Mutations in a nanobody designed against a putative pre-16S rRNA nuclease

The target is a putative pre-16S rRNA nuclease from a Planctomycetota bacterium.

Target sequence: MKGRVLAVDYGGRRTGLAVSDPLRIVASPLPPIDSRSLEETVAAVAAVVREREVRVVVVGMPYLPSGLEGEQCARVRLFLSSLREALPEGVAVESLDERFTTREAERLLRPTGRRRRELKEHIDSTAAVVLLRDYLGSGGVD

Starting nanobody, numbered sequentially rather than by an antibody scheme: QVQLQESGGGLVQAGGSLRLSCAASGNSISNYDMGWYRQAPGKEREFVAAISSGGTTVYADSVKGRFTISRDNAKNTVYLQMNSLKPEDTAVYYCASLDGKYWGQGTQVTVSS

Predicted structure:
């Protein structure tokens, strides 16, 4: 009925990824994608969507503090356009404004001990985990 | 190192057309995602259109259907075809790489009513 959500933090040198369980309760980091082209990154994300049977992909939109769009938003728009073409119609693609991350989600990502080592291995996916938790906390249902 | 130079701006009446060119020199832009931005006097710079290295295009809502971005990698050039121009399109138009590293000097477009 629900299905997995994949969060994508696109725009940097590496693309961060996080995935939920099918009931959308837990957000877990995935290895980031280290790709130099839009097309390679879209293909890699589409492979994750297929392999994990993802139903919703959420992508962060990095608006400027003013609410205007800079160069990073343009890169995300290109990514969203290409991703929608690469995914079957049964997979929803949504964007989420990154200016409104919650303090509680950020506090939950202050790891100690073993969790610190696990997050360090996927450090470039930490923003994707925050994005996913924010999406899940807002009641994002398809 | 890449240097970007815009051309093709000018004065045109409302309803008219202009084609802007962004010629790159110093190195190939074939692997860059490229975009057009514009800035009217007293306003913040705003997004107009972008094209990926693979040819995917996106547009601001205000220009969708009237403007077309394209690229010719053999000429190391990006274009913006502007049709059905309105006075609201009056601005300095800038070409840029979307990684934020390279910006052109801008070309003035003035649309008279």

All structures and binding outcomes described here are computed predictions, not measurements.

Step 1. The predicted affinity conferred by A50->G + I51->R falls far below that of the parent sequence, here the starting nanobody. In the parent's CDR2, A50 rests against target L78 and I51 only grazes it. The variant cannot be placed reliably on the target. Losing the alanine methyl group or adding a long, charged arginine could each be responsible.

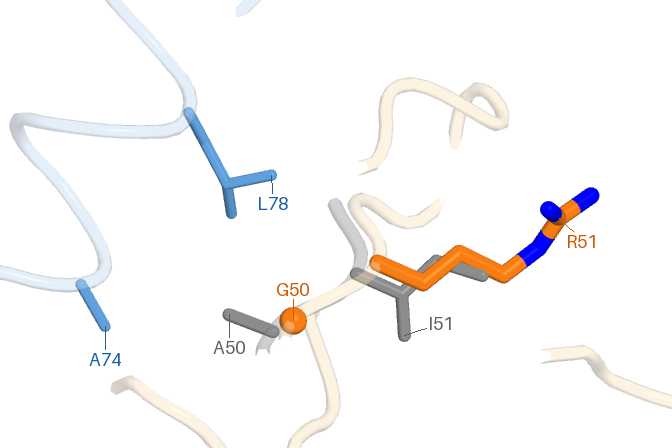
A50->G + I51->R near target A74 and L78, with old side chains in gray, new ones in orange and target residues in blue. In every panel, a dashed line is a polar contact in that particular model; the description keeps to bonds found in a majority of the models.

Step 2. Modeling suggests that, with S52->G + T57->S, the binder loses affinity for the target. In CDR2 of the parent, S52 packs against target L78, and T57 lightly touches target L78 and S81. Both mutations trim side chains and may loosen the loop, but no dependable pose emerges to support this.

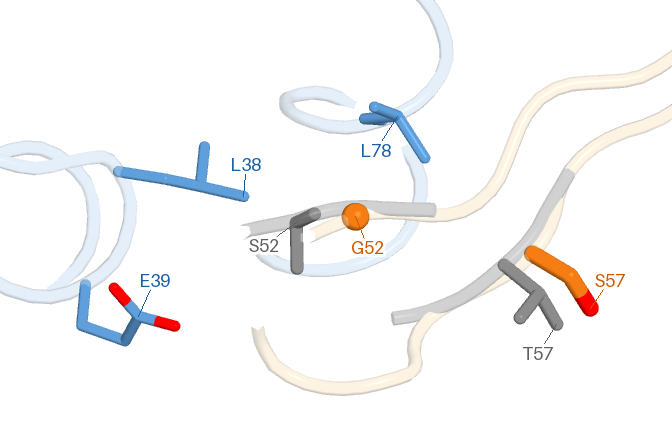
S52->G + T57->S with target L38, E39 and L78.

Step 3. Predicted binding by the S53->Y + V58->F variant trails that of the parent sequence by a wide margin. Binder S53 originally brushes target E39, while V58 lies against target R77 and L78. The variant's placement is uncertain, so crowding by the new aromatic rings in CDR2 is only a possible explanation.

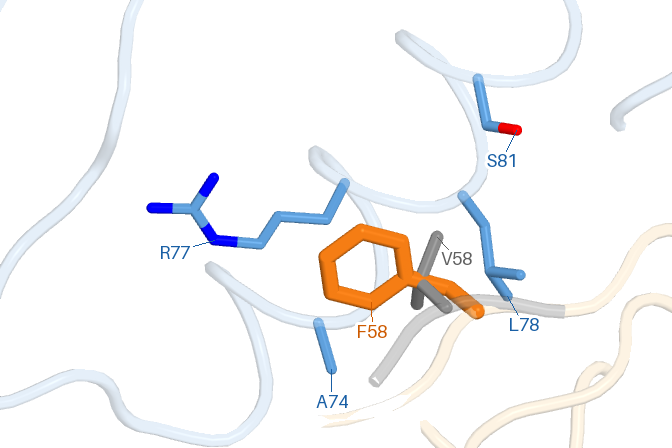
V58->F with target A74, R77, L78 and S81.

Step 4. According to the prediction, the A50->D variant binds the target far worse than the parent sequence. No reliable pose is found. The mutation puts a carboxylate where a methyl group met target L78, and burying a charge against leucine is probably costly.

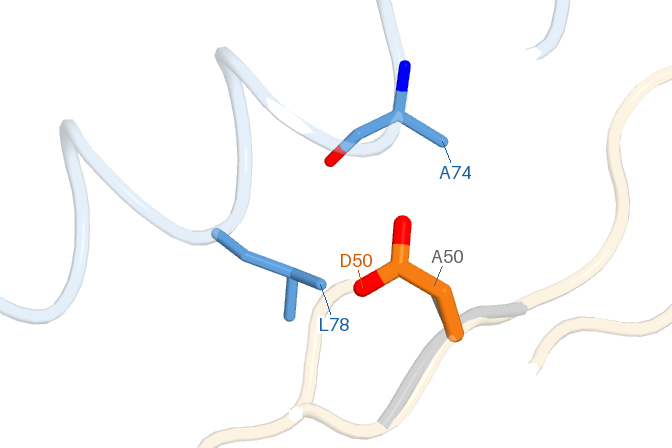
A50->D laid onto the parent's pose, beside target A74 and L78.

Step 5. The computed effect of I29->L + G54->R on binding is positive, and the variant becomes the parent sequence. Position 29, in CDR1, has no stable target contact before or after. In CDR2, the backbone hydrogen bond from G54 to target E39 gives way to a marginal contact by R54, so the arginine shows no clear charge pairing. The pose shifts: framework R45 gains a salt bridge with target E71, binder E44 moves from target L68 to L64, and binder E46 takes over at L68. The packing of binder A50 on target L78 and the hydrogen bond from binder T56 to target S82 are lost. The gain may come from the new framework contacts, but neither mutation can be credited alone.

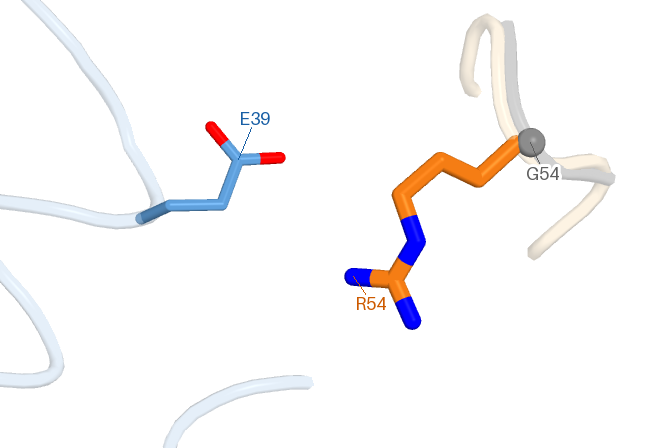
G54->R beside target E39, with the old binder laid onto the new pose.

Step 6. The Y59->H + L98->M variant is predicted to engage the target much less strongly than the parent sequence does. In the parent, CDR2 residue Y59 skims target R77, and CDR3 residue L98 sits on target A74 and L78. Methionine keeps position 98 nonpolar, but without a trustworthy pose the contacts cannot explain the loss.

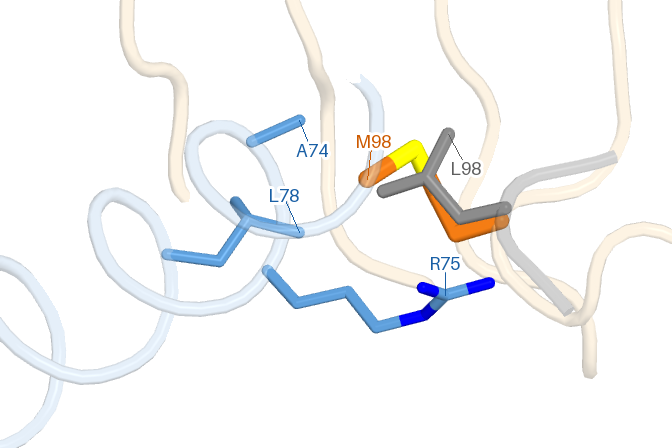
L98->M with target A74, R75 and L78.

Step 7. The modeled affinity conferred by L98->V exceeds that of the parent sequence, and the mutation is carried forward. Valine keeps the contacts with target A74 and L78 and adds both packing and a backbone hydrogen bond with target R75. Framework Y37 also reaches target A74, although binder S52 loses its packing on L78. The shorter, beta-branched side chain may let CDR3 settle closer to this helix.

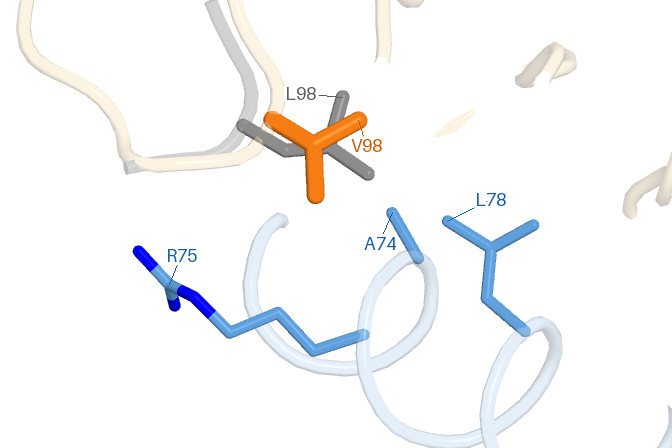
L98->V with target A74, R75 and L78.

Step 8. Modeling suggests that, with D33->L, the binder loses much of its affinity. This CDR1 position packs against target L78 as either aspartate or leucine, so the contacts do not account for the result. A nonpolar neighbor on the target does not guarantee that a more hydrophobic side chain will help.

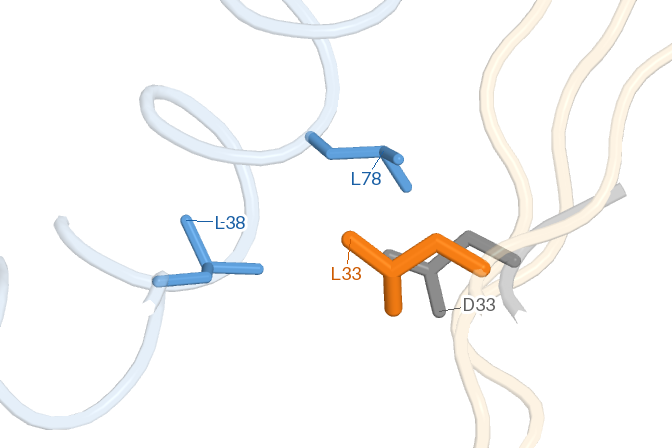
D33->L with target L38 and L78.

Step 9. Computed binding by the A50->W + T56->L variant falls far short of that of the parent sequence. Both CDR2 residues make only light contact in the parent, A50 with target A74 and L78, and T56 with target L78, S81 and E85. The variant has no well-defined pose. Tryptophan may be too large for the space, and leucine removes a hydroxyl near polar target residues.

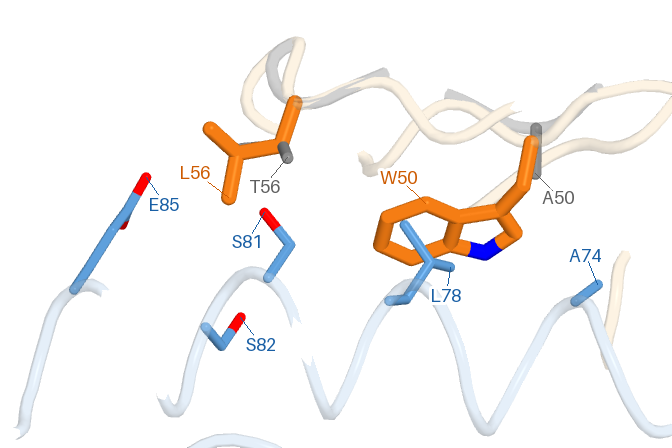
A50->W + T56->L laid onto the parent's pose, with target A74, L78, S81, S82 and E85.

Step 10. According to the prediction, the D99->G variant binds worse than the parent sequence. CDR3 residue D99 has a backbone hydrogen bond to target R75, whereas glycine makes no lasting contact, and neighboring V98 loses its own hydrogen bond to R75. Glycine's flexibility plausibly unsettles the loop shape that supports both bonds.

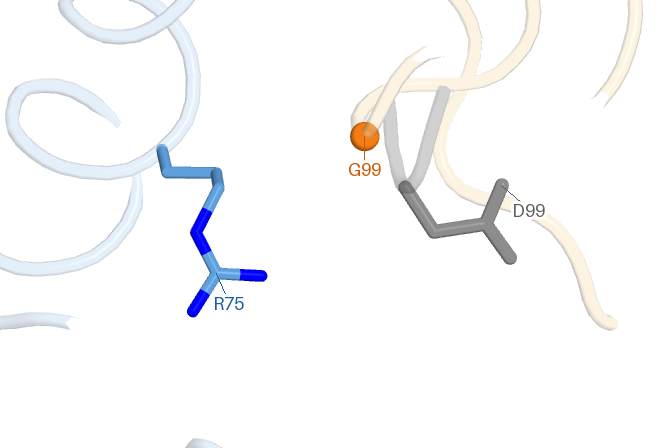
D99->G beside target R75.

Step 11. The predicted effect of V98->H + D99->G on binding is strongly negative. The binder adopts a different pose, in which these CDR3 positions leave target A74, R75 and L78. H98 instead lies against target K2 and L23, and G99 forms a main-chain hydrogen bond with L23. These contacts appear to be a poor substitute for those on the helix.

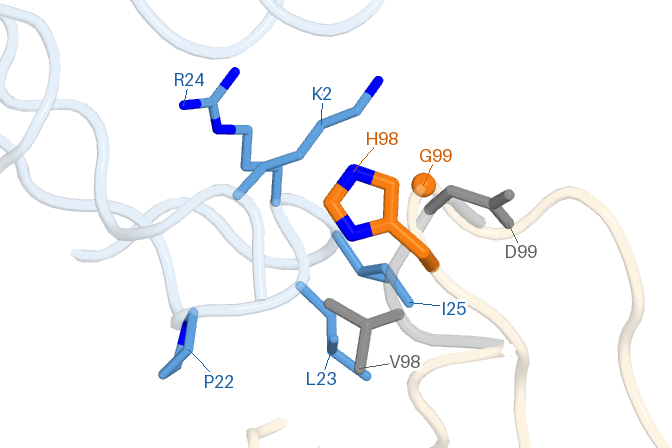
V98->H + D99->G with target K2, P22, L23, R24 and I25, the old binder laid onto the new pose.

Step 12. The V58->A + G100->N variant is expected to engage the target more strongly than the parent sequence does, and both mutations are kept. A58 preserves valine's contacts with target R77 and L78. In CDR3, position 100 trades a glancing contact with target R75 for equally light ones with target E71 and Q72. Binder S52 regains its packing on target L78, while binder T56 now packs against target S81 and hydrogen-bonds to E85. A smaller residue at 58 may let CDR2 approach the helix, though the two mutations are not tested separately.

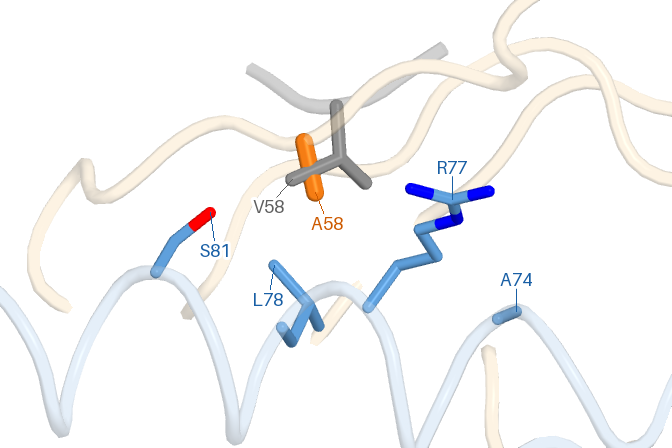
V58->A with target A74, R77, L78 and S81.

Step 13. Modeling suggests that, with D33->S + S52->F, affinity drops sharply. Both original residues pack against target L78, whereas S33 hardly reaches it and F52 lies against target L38 and E39. Binder R54 gains a salt bridge with target E39, and binder N100 packs against target E71. These additions apparently fail to offset the weaker hold on L78.

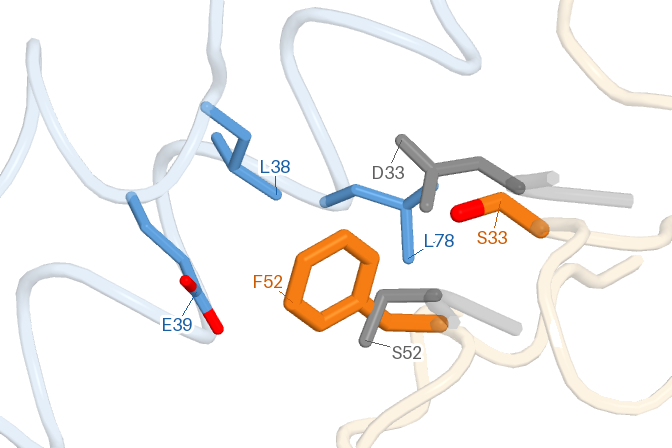
D33->S + S52->F with target L38, E39 and L78.

Step 14. Predicted binding by the I51->F + S52->R variant lags far behind that of the parent sequence. The pose shifts and both CDR2 positions leave target L78. F51 has no stable contact, while R52 packs against target F100 and forms a salt bridge with target D134. Binder D33, T56 and V98 lose their interactions with target L78, E85 and A74, respectively, which probably outweighs the new charge pair.

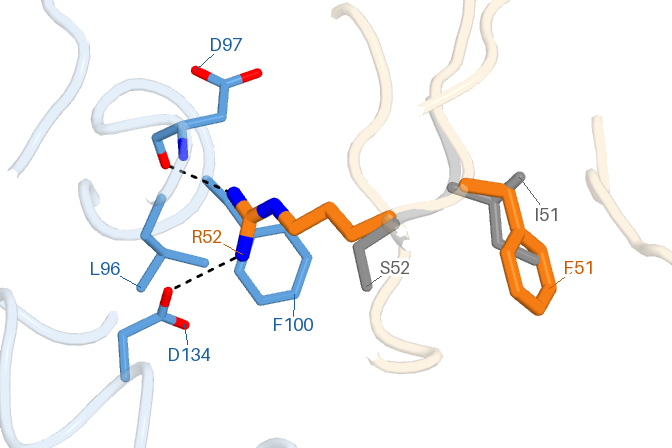
I51->F + S52->R with target L96, D97, F100 and D134, the old binder laid onto the new pose.

Step 15. The computed affinity conferred by D33->L + A58->Y is far below that of the parent sequence. In the parent, D33 meets target L78 and A58 meets target R77 and L78; the variant cannot be positioned with confidence. D33->L is already unfavorable alone in step 8, so any added cost of the bulky tyrosine is unresolved.

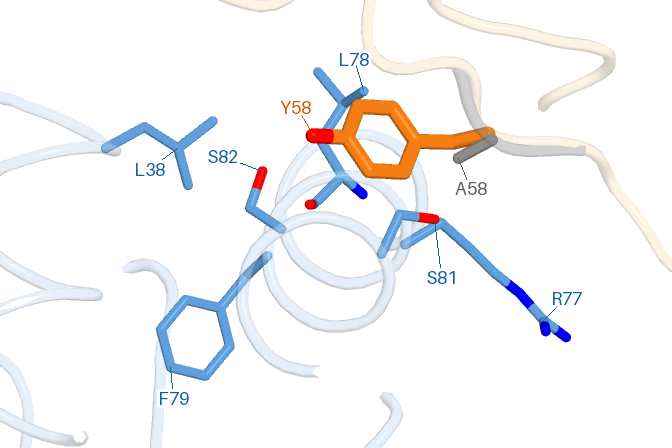
A58->Y laid onto the parent's pose, with target L38, R77, L78, F79, S81 and S82.

The best design is that of step 12, carrying I29->L + G54->R + V58->A + L98->V + G100->N. It is predicted to bind far better than the starting nanobody, and its interface is modeled with confidence.

Final sequence: QVQLQESGGGLVQAGGSLRLSCAASGNSLSNYDMGWYRQAPGKEREFVAAISSRGTTAYADSVKGRFTISRDNAKNTVYLQMNSLKPEDTAVYYCASVDNKYWGQGTQVTVSS

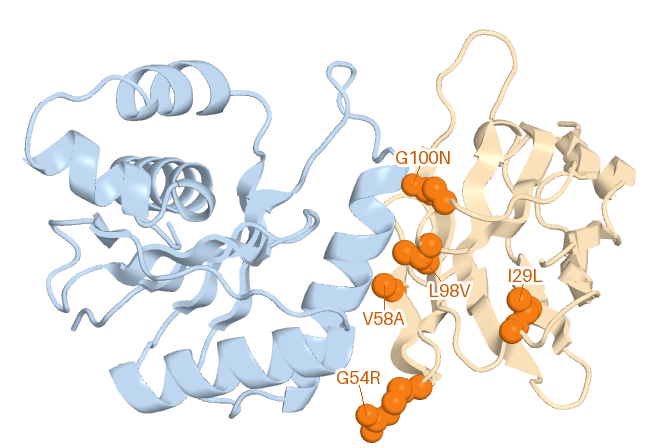
The final complex, with the target in pale blue, the binder in pale orange and side chains that differ from the start as orange spheres.

The predictions favor a binder that covers the target's helical face from E71 to E85 with compact side chains. Binder D33, A50, S52, A58 and V98 surround target L78, with V98 also covering A74 and R75. Single mutations support valine over leucine at 98, alanine over aspartate at 50, aspartate over leucine at 33 and aspartate over glycine at 99. The case for small residues at 52 and 58 rests on paired mutations.

Polar and framework contacts complete the modeled site. Binder T56 and T57 hydrogen-bond to target E85 and S81, respectively, and binder R54 lies against target E39. Framework R45 pairs with target E71, the aromatic Y37, F47 and W103 pack along target E69 to R77, and binder E44 meets target loop residues L64 and S66. Binder D61 forms a salt bridge with target R77, although D61 and binder K64 also sit near like charges.

The predictions disfavor charge at binder position 50, glycine at 99 and, on evidence from paired mutations only, bulky residues at 50 to 53 or 58. They also disfavor new contacts, even salt bridges, that come at the expense of packing around target L78.